Mutating a minibinder against bacterial ferredoxin

The target is a bacterial ferredoxin: MRGGDFEERSVGELRVRIDRTLCVGFGDCITEAPEAFVLDEGGTAVFVKPDAVERERLLRACDCCPVDAITVWNADGTQIVPAACEQVP

The starting design is a 90-residue minibinder: SMSPKEKFRKKLSSFKEVVKMFLEELEEELPEEVKDALKKGDKMTVDELKEMLEKAREAVKSSRARRKLRKMIRAVEELQEEERELAAQQ

Predicted starting complex, target first:
């Protein structure tokens, strides 16, 4: 996997990154959190107002991506999405 | 500008590549039927893609891999619906 083509946003204590090389445009994150995400002209998810979404709904939206194109870390650098060993509630 | 059919084909092709990369990481756990299906590459139909992913999920033991395969299967179900809708427009 090649890094470097991503979009990233800080949302409160969270850091949210969309890997633009993995995102294939299913839109599951948009369905779950339309305030936070939209598809650009290339069919890749980009941020709108992710801070307008309640934390748990934002995490569910990020975690529903079938190709795991979205990664979320908390302030201490722990990866919350995709979960390493357990489901995100 | 791309037509809805062209957007669908691009999305499907890109998804197949991501699926292939992921399944190749699992290769020792994969049944022969899945490995044979992977050889079809971009020729695989959406229905065949779903069947392959279901067989892969039945065979792998890692809960993380099984969870990712479940999400991929759901995505293929969305592709099946989209394909049917595009076919109805012709």
């Amino acid at each position: 996997m090649r890094g470097g083509d991503f979009e990233e946003r800080s949302v409160g204590e969270l850091r949210v990154r969309i890997d633009r090389t993995l995102c294939v445009g299913f839109g599951d994150c948009i369905t779950e959190a339309p305030e936070a995400f939209v598809l650009d002209e290339g069919g890749t998810a980009v941020f709108v107002k992710p801070d307008a979404v309640e934390r748990e709904r934002l995490l569910r939206a990020c975690d529903c991506c079938p190709v795991d194109a979205i990664t979320v870390w908390n302030a201490d650098g722990t990866q919350i999405v995709p979960a390493a060993c357990e489901q995100v509630p | 500008s791309m037509s809805p059919k062209e957007k669908f084909r691009k999305k499907l092709s890109s998804f197949k590549e991501v699926v292939k990369m992921f399944l190749e990481e699992l290769e020792e756990e994969l049944p022969e039927e899945v490995k044979d299906a992977l050889k079809k590459g971009d020729k695989m139909t959406v229905d065949e893609l779903k069947e392959m992913l279901e067989k892969a999920r039945e065979a792998v033991k890692s809960s993380r891999a099984r969870r990712k395969l479940r999400k991929m299967i759901r995505a293929v179900e969305e592709l099946q619906e989209e394909e049917r809708e595009l076919a109805a427009q012709q």

All structures and effects on binding here are computed rather than measured, and reflect how a structure prediction model judges the interface.

The first step is K71→V, on binder helix 4. The lysine hydrogen-bonds to the target backbone at D63 and C65, lies against P66 and forms a salt bridge with D68. The mutation is predicted to diminish binding. The variant cannot be placed reliably, probably because valine supplies neither the charge nor the hydrogen bonds.

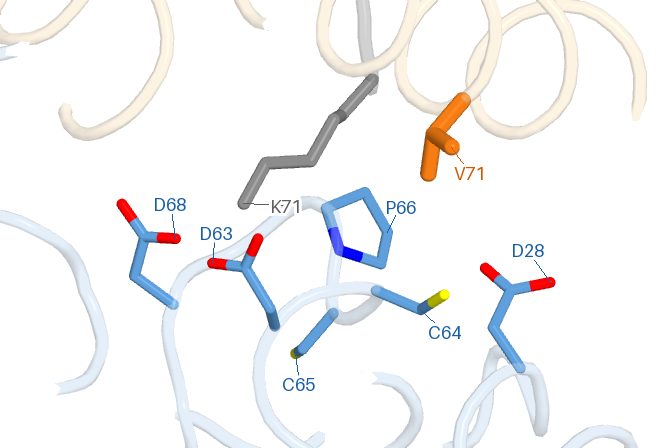
K71→V, with the old side chain in gray, the new one in orange, and target D28, D63, C64, C65, P66 and D68 in blue. Only one of the repeated predictions is pictured each time, with dashes for its possible hydrogen bonds; the text counts only contacts that most of the models share.

On helix 1, S14→Y replaces a serine that rests against target V24. This is expected to reduce affinity. No dependable pose emerges; the aromatic ring may be too bulky here.

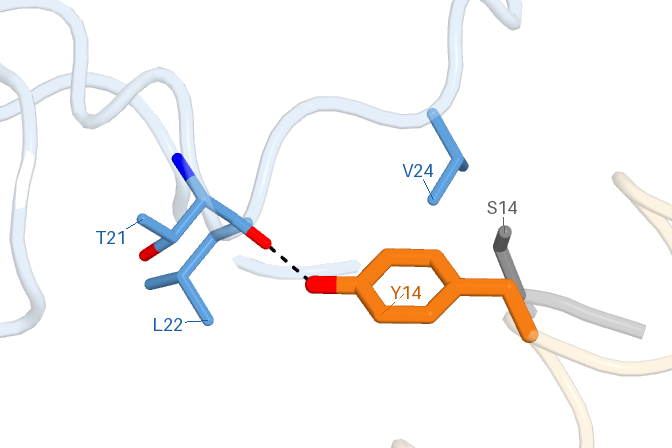
S14→Y beside target T21, L22 and V24.

L79→V shortens a helix 4 leucine that touches target F26. Predicted binding is essentially unchanged, and the leucine stays. Valine still meets F26, so a smaller hydrophobic side chain seems sufficient.

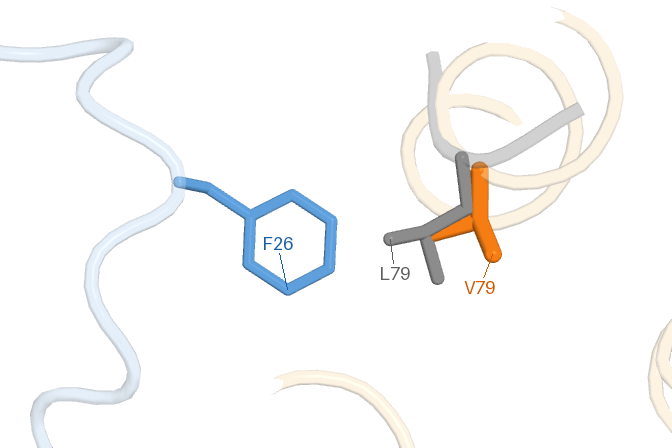
L79→V with target F26.

L79→D puts a carboxylate at that same contact with F26. It is predicted to destabilize the complex. The binder's placement becomes uncertain, plausibly because aspartate, unlike leucine or valine, is costly to strip of water against an aromatic ring.

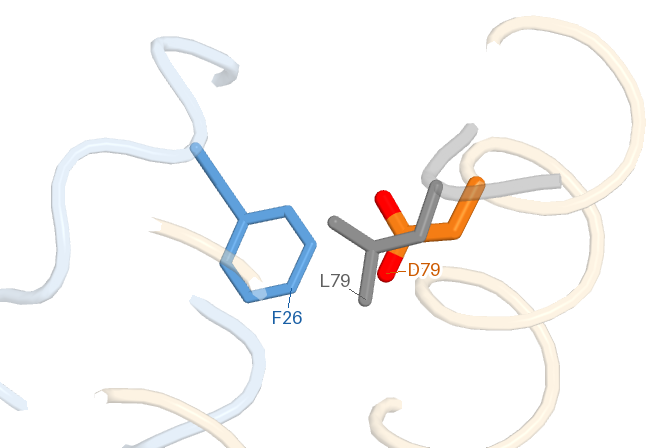
L79→D with target F26.

Binder K68, also on helix 4, lies against target V67 and D68 and pairs with the latter's charge. K68→I is expected to lower affinity. There is no trustworthy pose to inspect, but extra hydrophobic surface apparently cannot replace the salt bridge.

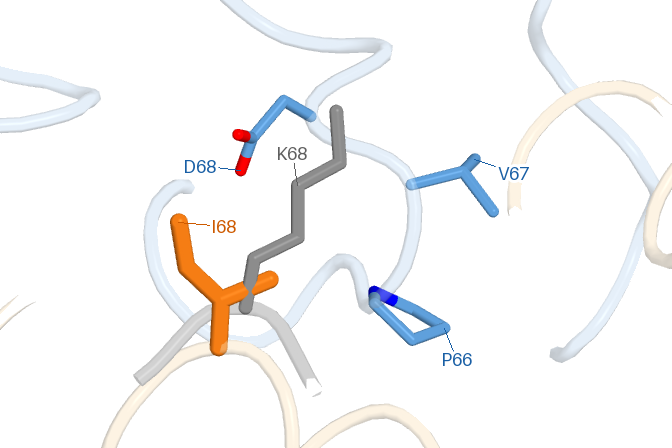
K68→I near target P66, V67 and D68.

K68→Q offers the same target residues a polar, neutral side chain. The prediction is diminished binding, again without a settled pose. Taken with isoleucine, this suggests that the positive charge matters.

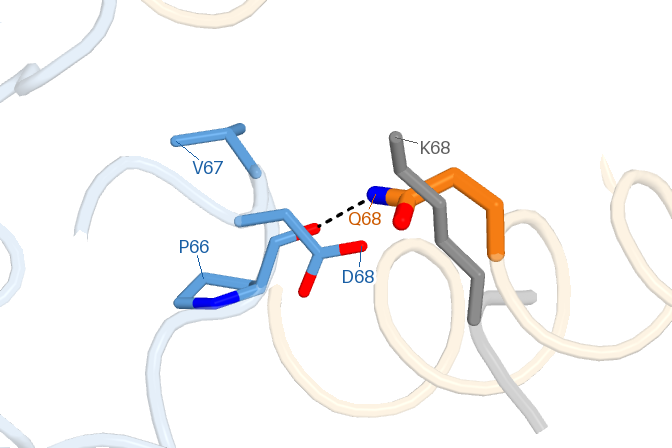
K68→Q near target P66, V67 and D68.

K71→R exchanges the lysine spanning target D63, C65, P66 and D68 for another cation. The complex is predicted to be less stable, and its geometry is unresolved. Charge alone seems insufficient: the broad guanidinium group may not fit where lysine's compact tip meets the backbone.

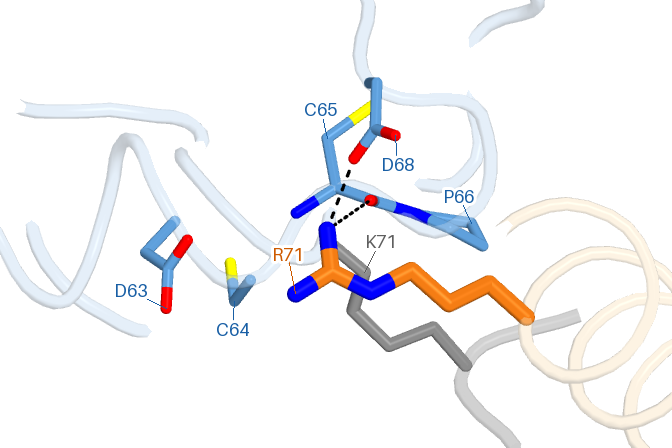
K71→R among target D63, C64, C65, P66 and D68.

R67→L replaces a helix 4 arginine that forms a salt bridge with target D63 and both touches and hydrogen-bonds to Q87. Affinity is expected to fall. The variant has no reliable docking, and the loss of those polar interactions is the likely cause.

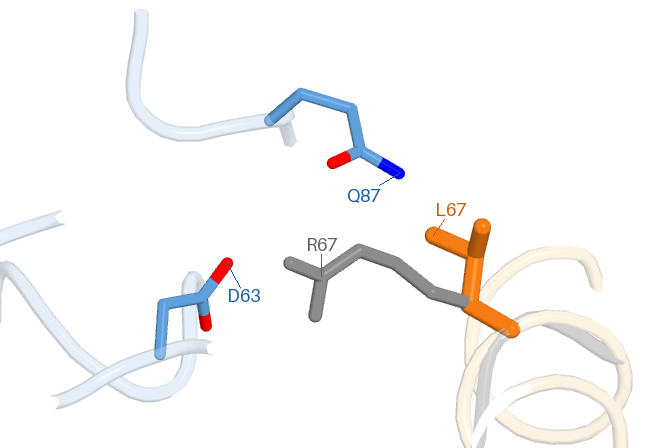
R67→L, laid onto the earlier design's pose, with target D63 and Q87.

K71→I places a branched hydrocarbon where lysine meets target P66, D68 and the nearby backbone. This is predicted to diminish binding, and the pose is uncertain. Together with valine and arginine, it points to a need for lysine's particular combination of reach, shape and charge.

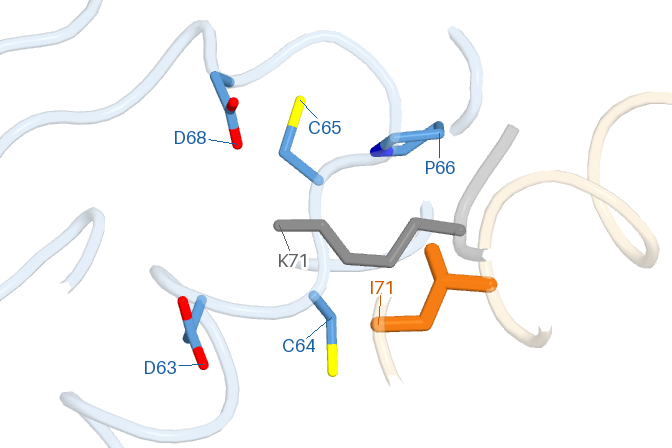
K71→I among target D63, C64, C65, P66 and D68.

S14→K returns to the serine beside target V24. The mutation is expected to enhance affinity, and the variant becomes the best design so far. Lysine keeps the V24 contact and adds a hydrogen bond to the backbone of target C23, while binder F15 now also touches V24. A slender, flexible chain can probably reach backbone that serine cannot, without tyrosine's bulk.

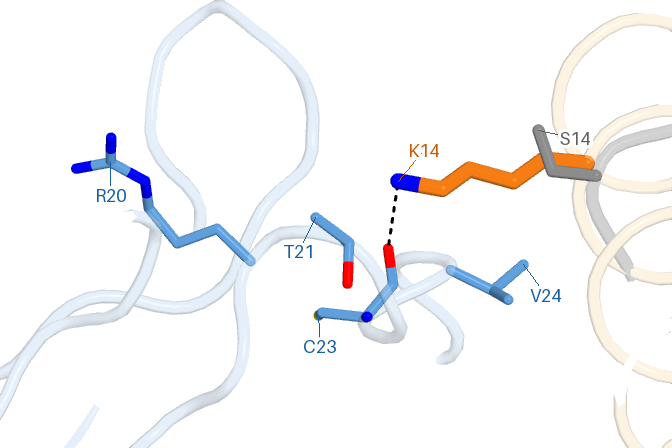
S14→K with target R20, T21, C23 and V24.

With K14 in place, binder R67 still pairs with target D63 and now leans on E86. R67→H is predicted to destabilize the complex. Histidine only grazes those residues, presumably being too short and too weakly charged to engage them.

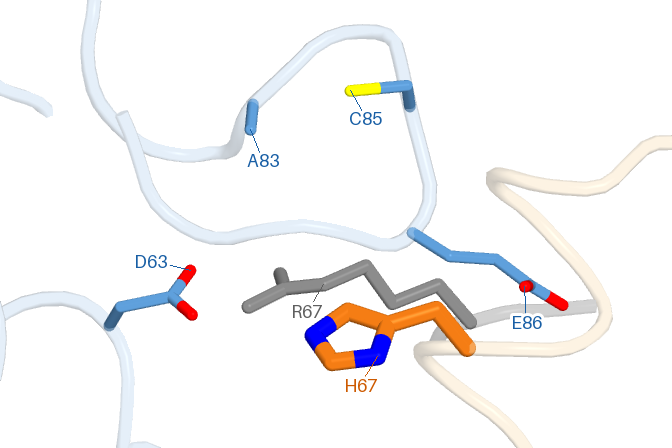
R67→H with target D63, A83, C85 and E86.

S63→E changes a helix 4 serine that just brushes target E86. Expected affinity holds level, and the mutation is not kept. The glutamate settles against target C85, a contact that seems to bring little net benefit.

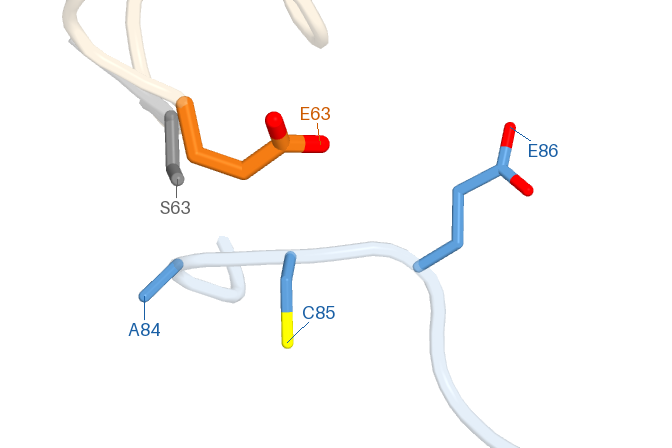
S63→E beside target A84, C85 and E86.

On helix 3, R57→L replaces an arginine salt-bridged to target E86. It makes no appreciable difference to predicted binding, so R57 remains. Leucine has no persistent contact with the target, which suggests that this bridge is dispensable.

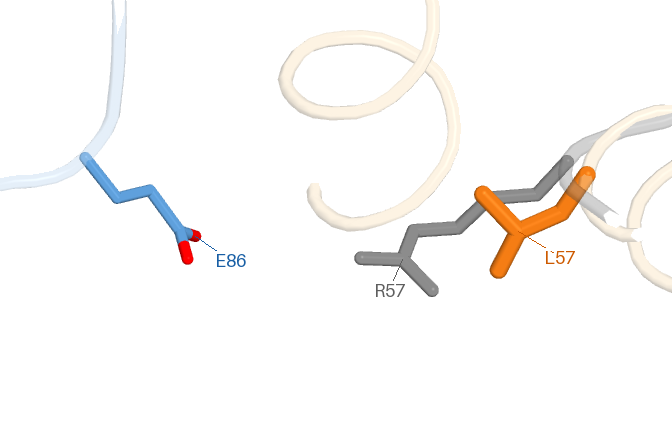
R57→L with target E86.

A75→G removes a helix 4 methyl group that sits against target F26 and P66. This is predicted to boost binding, and G75 joins K14 in the best design so far. Glycine hardly meets either residue. Binder K71 gains a salt bridge to target D63 but loses its hydrogen bond to the C65 backbone, and binder K68 leaves target V67. The extra room may let the helix settle differently.

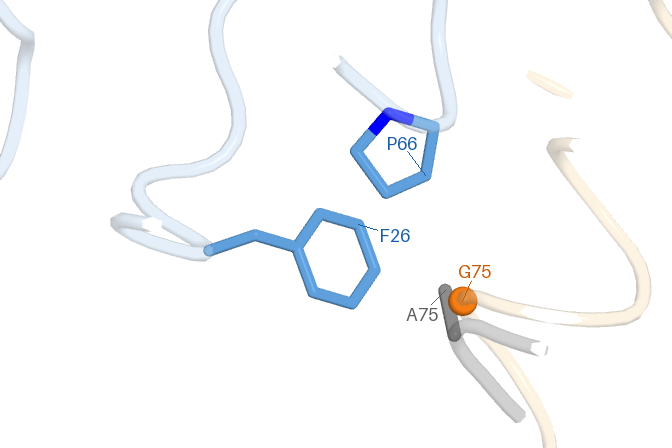
A75→G with target F26 and P66.

E78→K reverses the charge of a helix 4 glutamate lying near the similarly charged target D28. The swap is expected to reduce affinity. Lysine does form a salt bridge with D28, so the contacts do not explain the result.

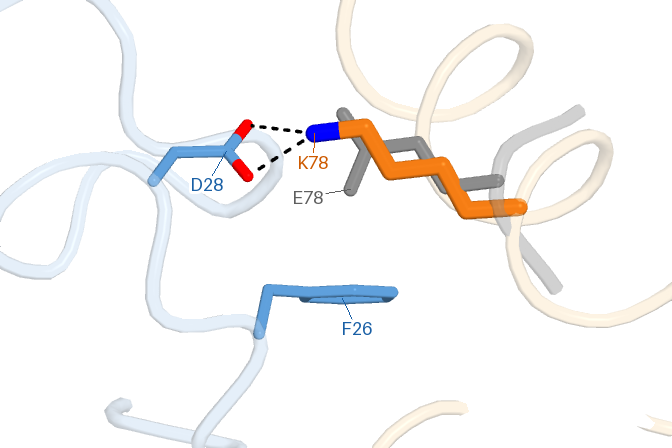
E78→K with target F26 and D28.

A37→V enlarges a helix 2 alanine that has no lasting contact with the target. The complex is predicted to be about as stable as before, and alanine is retained. Valine also stays off the target, which probably accounts for the indifference.

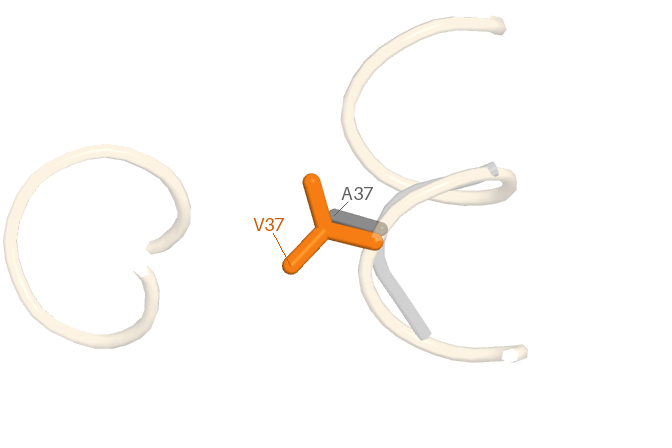
A37→V, with no target residue close enough to draw.

V76→A trims a helix 4 valine that makes no consistent target contact. It is predicted to boost binding and is carried forward. Alanine does not engage the target either, so the contacts offer no explanation, though its greater helix propensity or altered packing within the binder could contribute.

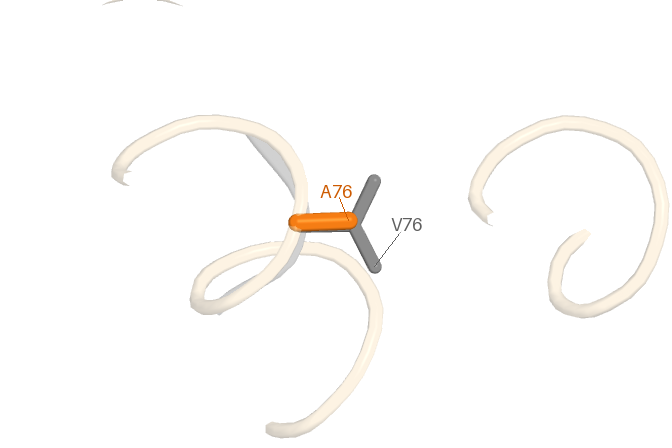
V76→A, with no target residue within drawing distance.

The best design overall carries S14→K, A75→G and V76→A. It has a confidently modelled interface and is predicted to bind far better than the start. Its sequence is: SMSPKEKFRKKLSKFKEVVKMFLEELEEELPEEVKDALKKGDKMTVDELKEMLEKAREAVKSSRARRKLRKMIRGAEELQEEERELAAQQ

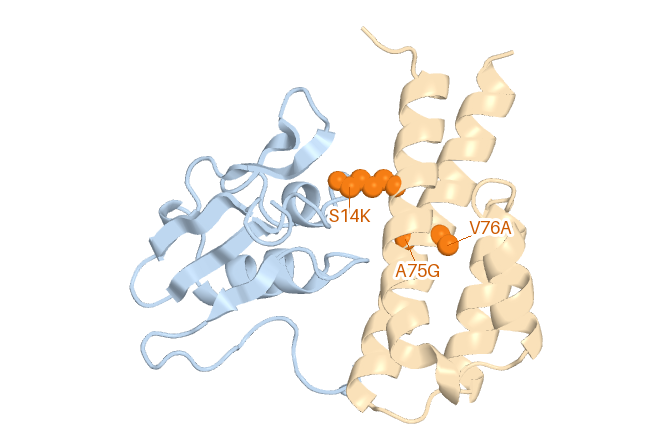
The whole final complex, with the target in pale blue, the binder in pale orange and the side chains that differ from the start as orange spheres.

The predictions favor a binder that covers this ferredoxin's hydrophobic loop residues and reaches the neighboring acids and backbone with long, positive side chains. In the final model, binder F15 covers target V24, F26 and V67, binder V18 meets target L22 and V67, and binder K11 touches target V24, though none of these positions is tested by mutation. Binder position 79 suits leucine or valine against target F26, and position 14 favors lysine, which ends up hydrogen-bonding to the target backbone at R20 and C23.

On helix 4, the predictions favor arginine at 67 for target D63, lysine at 68 beside target D68, and specifically lysine at 71, which bridges both acids. Small residues are preferred nearby, with glycine at 75 and alanine at 76, while binder positions 37, 57 and 63 tolerate the substitutions tried. The changes to avoid, by these predictions, are loss of the positive charge at 67, 68 or 71, arginine at 71, tyrosine at 14, aspartate at 79, and lysine at 78, however attractive its salt bridge looks.